The target was a bacterial protein containing a bAvd-like domain. Its binding site ran across several helices and an extended, proline-rich loop near the N-terminus, and the starting binder was an 80-residue miniprotein with two helices joined by an acidic loop.

Target sequence: MKNFLSTPPPEGFEAPLIHVFCDFYKKIYFISQKIPKRDRFGIFAKIENICLEIINLIIAASLEIKINKFPILTSARIKIETLKRLIRITYELNVIERKKYLNLESDLQEISKMTNGWIKYLK

Starting binder: SEEIEEILSEIPKVINFIALLNSMIDGSLYEEDEEVDLDGEEAEELEEAREENREKQVAYLEQQMAAHEQYLGQLIQALQ

Predicted starting complex, target first:
């Protein structure tokens, strides 16, 4: 029996972007639990939905052939920009505090760079 | 054999993924930091958060790189 041939790929063979974004979503999920109902079911509900849409797009891009990845990743990039704007709005409305906002903004900038890097790599 | 064909098809995928990880680690694929309308203190705090996030991501990418390099070695050894 050839043990090496049956060995599955290492965990996390998927794109590193999915790892980083899922960690970001977990932060959003826990913040959502700590804010008033109006904001939780208002702007944060929209933020959470967009996060789930981005996760779907990243997974779709990871499973597609190279030529089909570009439009999927472009759609994800657009939605990431929407998240940056919505997160800024939550800070301007005092829904989240300064420290949380700056941390989330930093996460989104890194995610945006990784997405753009993946797009550039495909060219 | 089918096993050999599977190994041969997997090797290029792993090599390409390692190349992607390496490009992310050295920053050659990354664009410049995005400017945000912040005061001086907020901008410093954002920069600290960026550095901390970058350190975490590089550590994760290096861990993934090492795992995939080990896997590639196993695939190559299985051909011999």

Binding was never measured, and every structure and outcome here came from a computational prediction. Each variant was made by mutating the current lead, initially the starting binder, and was compared with it.

The first variant, Y71H, left predicted binding about the same and was not kept. In the binder's second helix, Tyr71 had rested on target Pro9 and Pro10. Histidine lay against Pro8 and Pro9 instead, suggesting that either flat ring suited these prolines.

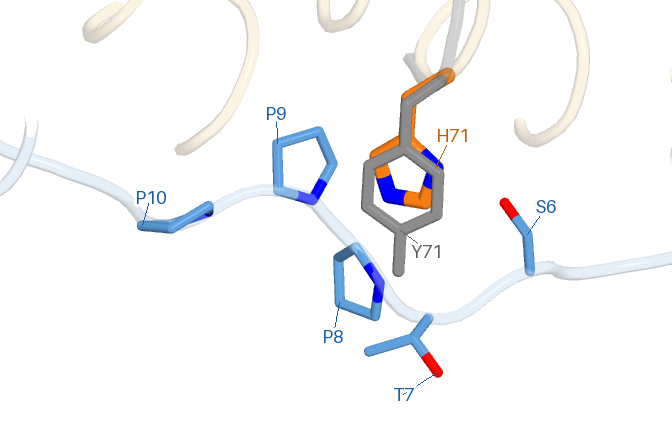
Y71H beside target Pro8, Pro9 and Pro10, with the old side chain gray, the new one orange and target residues blue. Dashes in these pictures mark polar contacts in a single prediction; a bond that most other predictions lack is treated as absent in the text.

N16Q with M24F, both in the first helix, also made little difference to the calculation. Gln16 hydrogen-bonded to target Tyr121, as the backbone of Asn16 had. Phe24 traded methionine's contact with target Pro16 for packing on Met114 and Gly117. Neither mutation was retained.

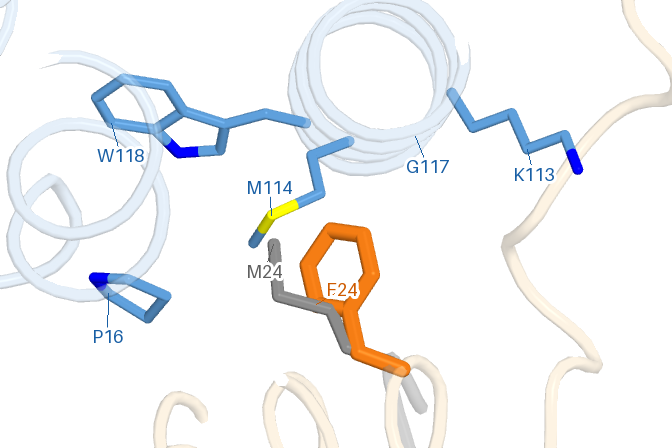
M24F near target Pro16, Met114 and Gly117.

N16D with M24Q was predicted to improve binding greatly and became the current lead. Asp16 kept the backbone hydrogen bond to target Tyr121. Gln24 packed on target Gly117 and hydrogen-bonded to the backbone of Met114, which methionine's side chain could not do. Nearby, binder Ser23 and Ser28 gained hydrogen bonds to the target's Gly117 backbone and Glu110, respectively. This variant alone could not apportion credit between the mutations.

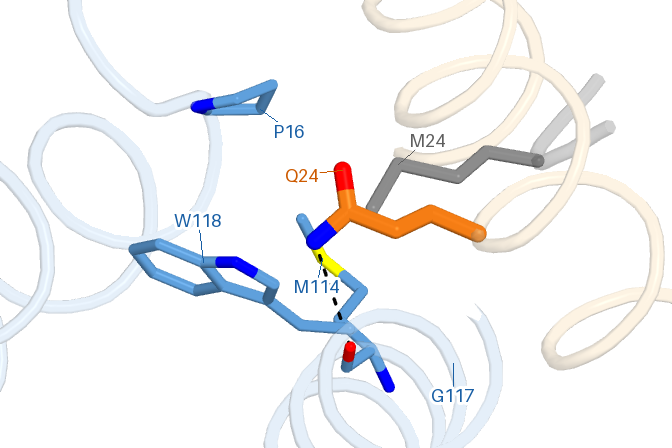
M24Q near target Pro16, Met114 and Gly117.

Q24L was expected to be a much weaker binder. Leucine, similar in size but lacking an amide, only grazed target Met114, and the hydrogen bonds from binder Ser23 and Ser28 disappeared too. Gln24, which stayed, probably anchored this polar network.

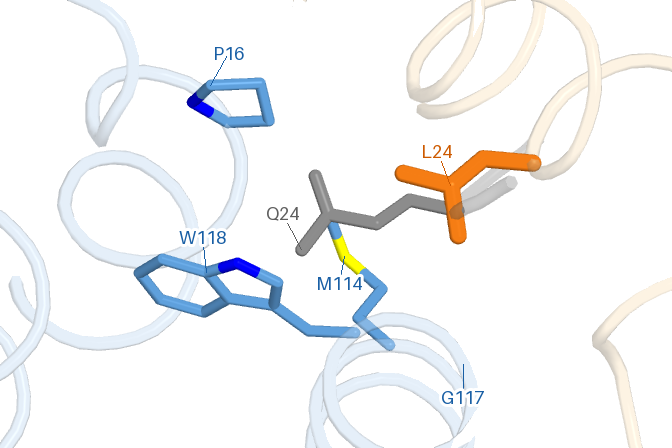
Q24L beside target Met114 and Gly117.

The calculation was indifferent to Q57H with Y60W, and the lead stood. In the second helix, His57 covered target Val20 and Glu110 as glutamine had, while Trp60 kept Pro16 and His19 but lost Val20. Binder Gln24 switched its hydrogen bond to the backbone of target Leu17.

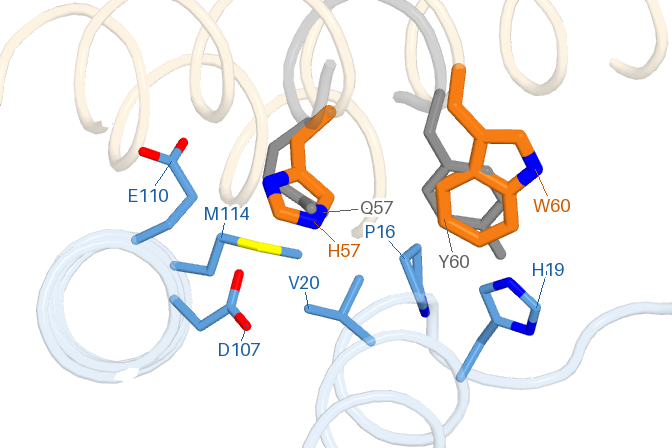
Q57H and Y60W near target Pro16, His19, Val20 and Glu110.

I7K with L38D was strongly disfavored by the calculation. Ile7, in the first helix, had packed on target Phe4, and Leu38, in the loop, had brushed Arg88, Tyr101 and Leu102. Neither charged replacement held a lasting contact. Lost nonpolar packing may have been the cost, though the mutations were not tested separately.

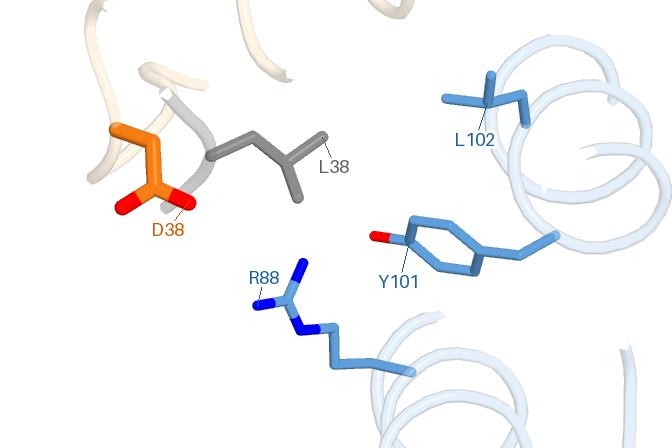
L38D near target Arg88, Tyr101 and Leu102.

E34H, in the loop, gave a far poorer predicted binder. Glu34 had formed salt bridges with target Arg77 and Lys84 and packed on Gln109, despite lying near the like-charged Glu81. Histidine merely skimmed Glu81, apparently giving up those interactions with little in return.

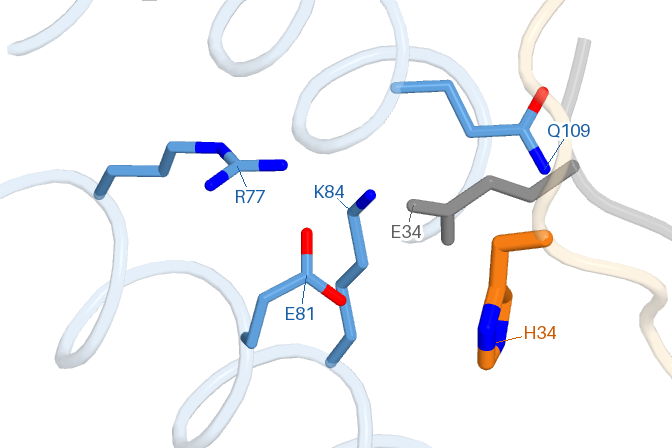
E34H near target Arg77, Glu81, Lys84 and Gln109.

Q74E had no appreciable effect on predicted binding and was set aside. Near the binder's C-terminus, glutamate preserved the packing on target Leu5 and the hydrogen bond to Thr7. An added hydrogen bond to Ser6 brought no evident benefit.

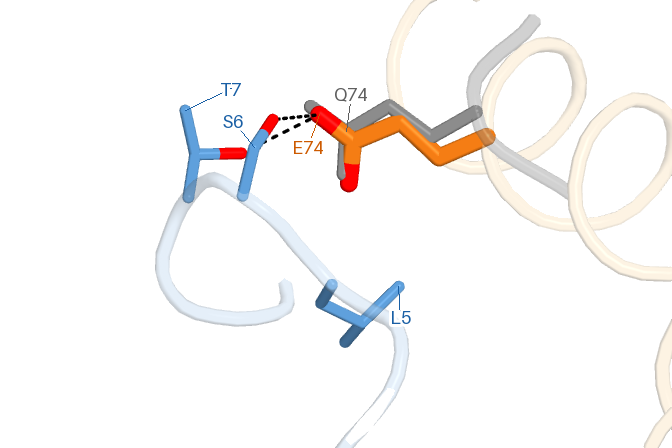
Q74E beside target Leu5, Ser6 and Thr7.

The reversion D16N was likewise neutral in the calculation. Both residues bonded to target Tyr121 through the backbone, which needs no particular side-chain charge. Asp16 stayed in the lead, but the result pointed to M24Q as the source of the earlier gain.

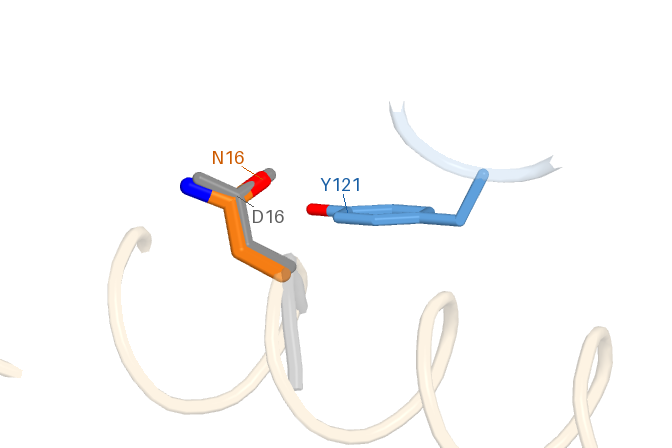
D16N beside target Tyr121.

E34Y was expected to bind about as well as the current lead and was not adopted. Tyrosine gave up the salt bridges but packed on target Lys84, Glu105, Leu108, Gln109 and Ser112, hydrogen-bonding to Glu105 and the Gln109 backbone. Charge was therefore dispensable here. Broad packing and hydrogen bonds seemed to supply the compensation that histidine had not.

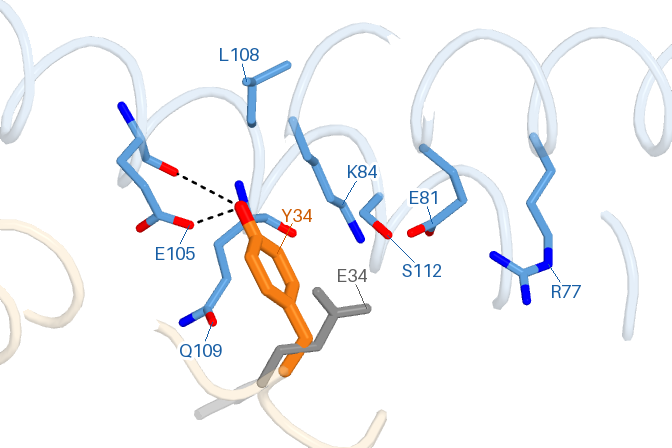
E34Y among target Lys84, Glu105, Leu108, Gln109 and Ser112.

L46V was predicted to impair binding. Both side chains packed on target Leu102, so the local contacts offered little explanation. Valine is shorter and branches at its beta carbon, which may have made it a poorer fit at this point in the second helix.

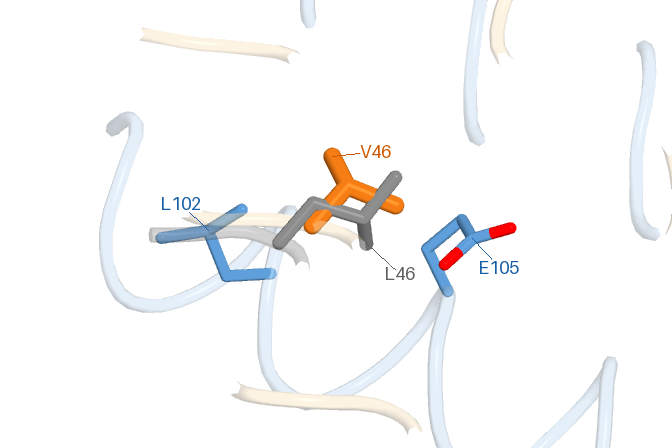
L46V near target Leu102 and Glu105.

The calculation favored Q64K, which became the current lead. Gln64, in the second helix, had made no persistent contact. Lysine formed a salt bridge with target Glu11 and packed on Pro16, so its positive tip and long hydrocarbon stem both plausibly helped. Binder Ala67 and His68 also settled against target Pro9.

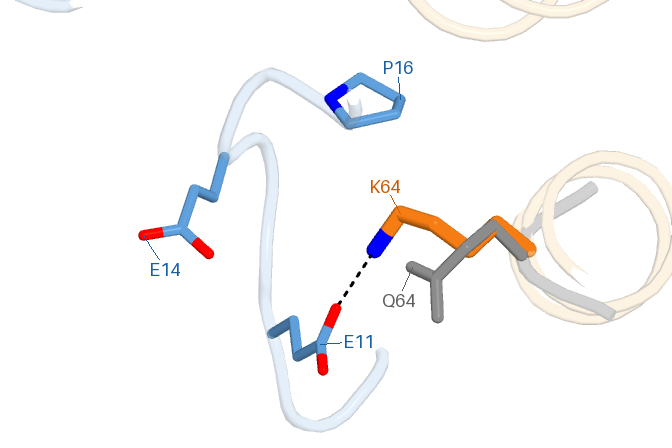
Q64K near target Glu11, Glu14 and Pro16.

L46T with Y71L was expected to be a far weaker binder, and it docked in a different pose. Thr46 lost leucine's packing on target Leu102 and Glu105. Leu71 met target Ile55, whereas tyrosine had lain along the loop from Ser6 to Pro9. With widely separated contacts altered together, neither mutation could be blamed alone.

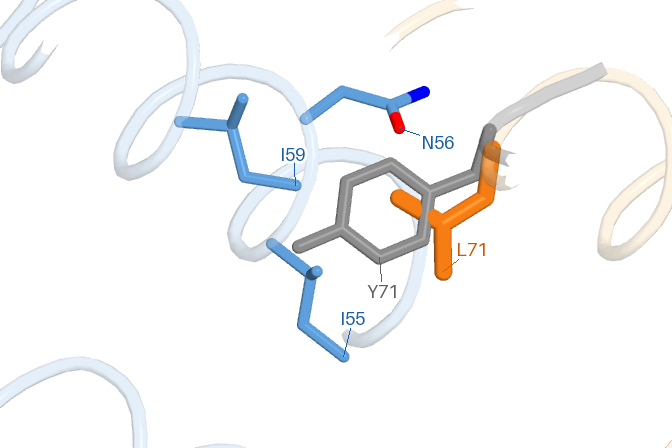
Y71L near target Ile55, Asn56 and Ile59, with the old binder laid onto the new pose.

S28E was predicted to impair binding severely. At the end of the first helix, Ser28 had hydrogen-bonded to target Glu110 and, through its backbone, to Lys113. Glutamate lost these bonds and put a negative charge beside Glu110, while binder Arg54 lost its salt bridge to that residue. Repulsion was a likely cause.

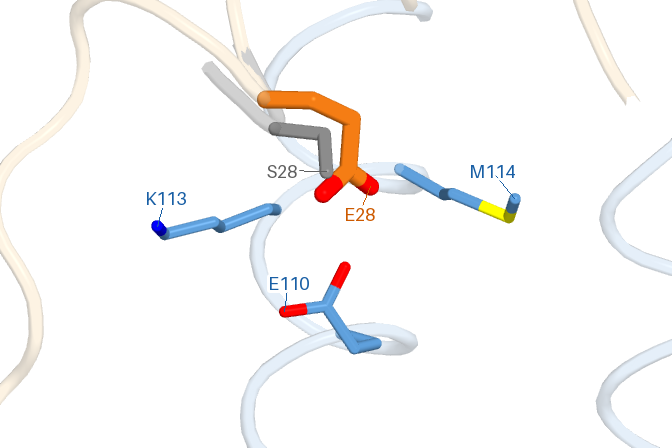
S28E beside target Glu110 and Lys113.

E45P with R50K, in the second helix, produced a much poorer predicted binder. Pro45 lost the salt bridge to target Arg98 and scarcely reached Leu102. Lys50 packed on target Ser106 and Gln109 but lacked arginine's salt bridge to Glu105. Either loss could have mattered, as could proline's tendency to disrupt helices.

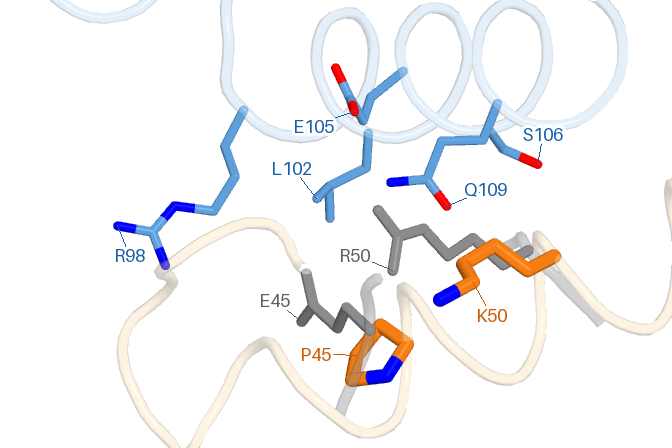
E45P and R50K near target Arg98, Leu102, Glu105, Ser106 and Gln109.

K13L with D37E was disfavored by the calculation. In the loop, Glu37 retained the backbone hydrogen bond to target Arg88. In the first helix, Leu13 lost lysine's packing on target Phe13, and the hydrogen bonds from binder Ser23 and Gln24 to the target backbone lapsed. These losses may explain the decline, but neither mutation was isolated.

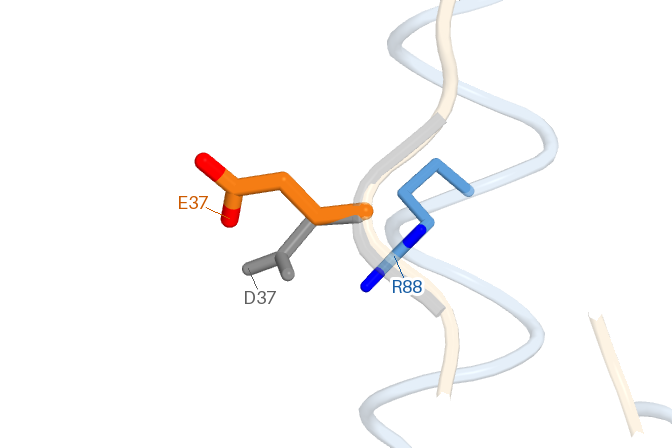
D37E beside target Arg88.

Q57T was predicted to improve binding and was carried forward as the current lead. Threonine kept glutamine's contact with target Glu110 but exchanged Val20 for Met114. Since histidine, like glutamine, had stayed on Val20 and brought no gain in its variant, a compact side chain against Met114 may have been the advantage.

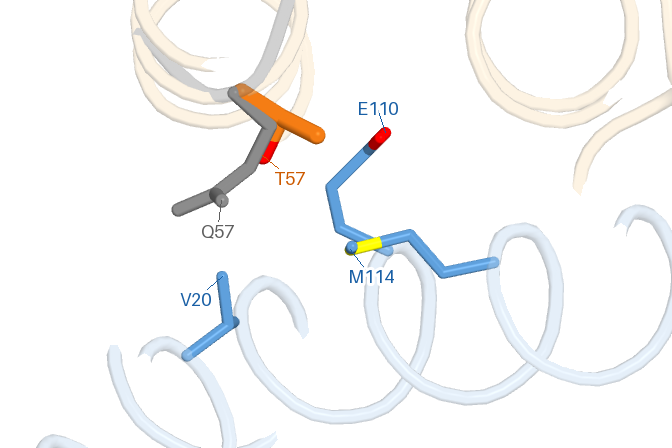
Q57T among target Val20, Glu110 and Met114.

L46I with L75I was expected to be a weaker binder. Ile46 kept target Leu102 but lost Glu105, while position 75 remained at the fringe of the interface near target Ser6. Every variant with a beta-branched residue at position 46 had fared worse, although only valine was tested alone.

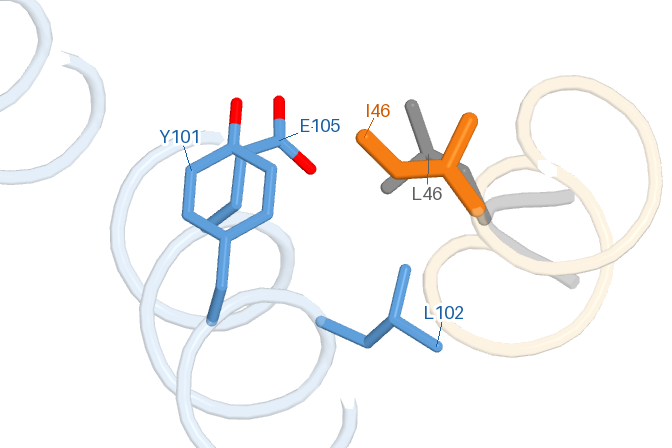
L46I near target Tyr101, Leu102 and Glu105.

V14T left predicted binding essentially unchanged and was not kept. In the first helix, threonine packed on target Phe13 as valine had, suggesting that their shared shape mattered more than polarity.

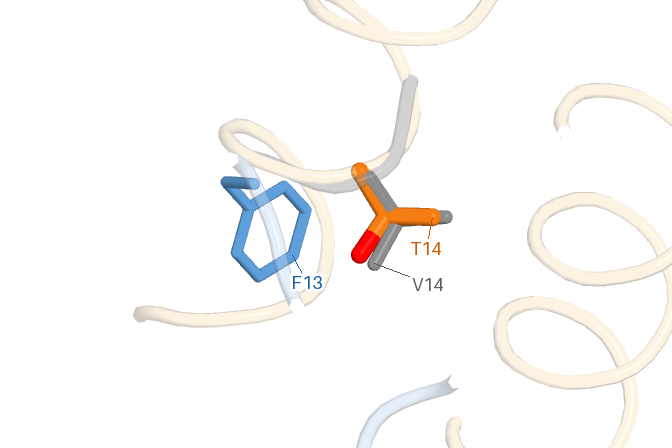
V14T beside target Phe13.

The best design overall carried N16D, M24Q, Q57T and Q64K. It was a far better predicted binder than the starting design, and its interface was modelled with confidence.

Final binder: SEEIEEILSEIPKVIDFIALLNSQIDGSLYEEDEEVDLDGEEAEELEEAREENREKTVAYLEQKMAAHEQYLGQLIQALQ

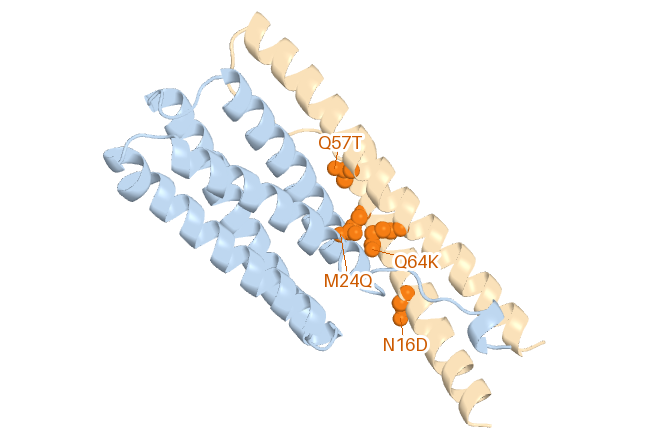
The final complex, with the target pale blue, the binder pale orange and side chains that differ from the start as orange spheres.

Taken together, the predictions favored polar side chains against the target's C-terminal helix: glutamine at binder position 24 to bond with the backbone, and serine at 28 to bond with Glu110. They also favored threonine at 57 against target Met114, lysine at 64 to pair with Glu11, and leucine at 46 on Leu102. Position 34 accepted glutamate for its salt bridges or tyrosine for its broad contact. Binder Phe17, Leu20, Tyr60 and Tyr71 supplied packing on the target's prolines and aromatic rings, while positions 14, 16 and 74 tolerated conservative changes.

The calculation argued against leucine at binder position 24, a negative charge at 28, histidine at 34 and beta-branched residues at 46. Less certainly, because these mutations came in pairs, it discouraged charging the nonpolar positions 7 and 38, removing Lys13, or giving up the salt bridges from Glu45 and Arg50.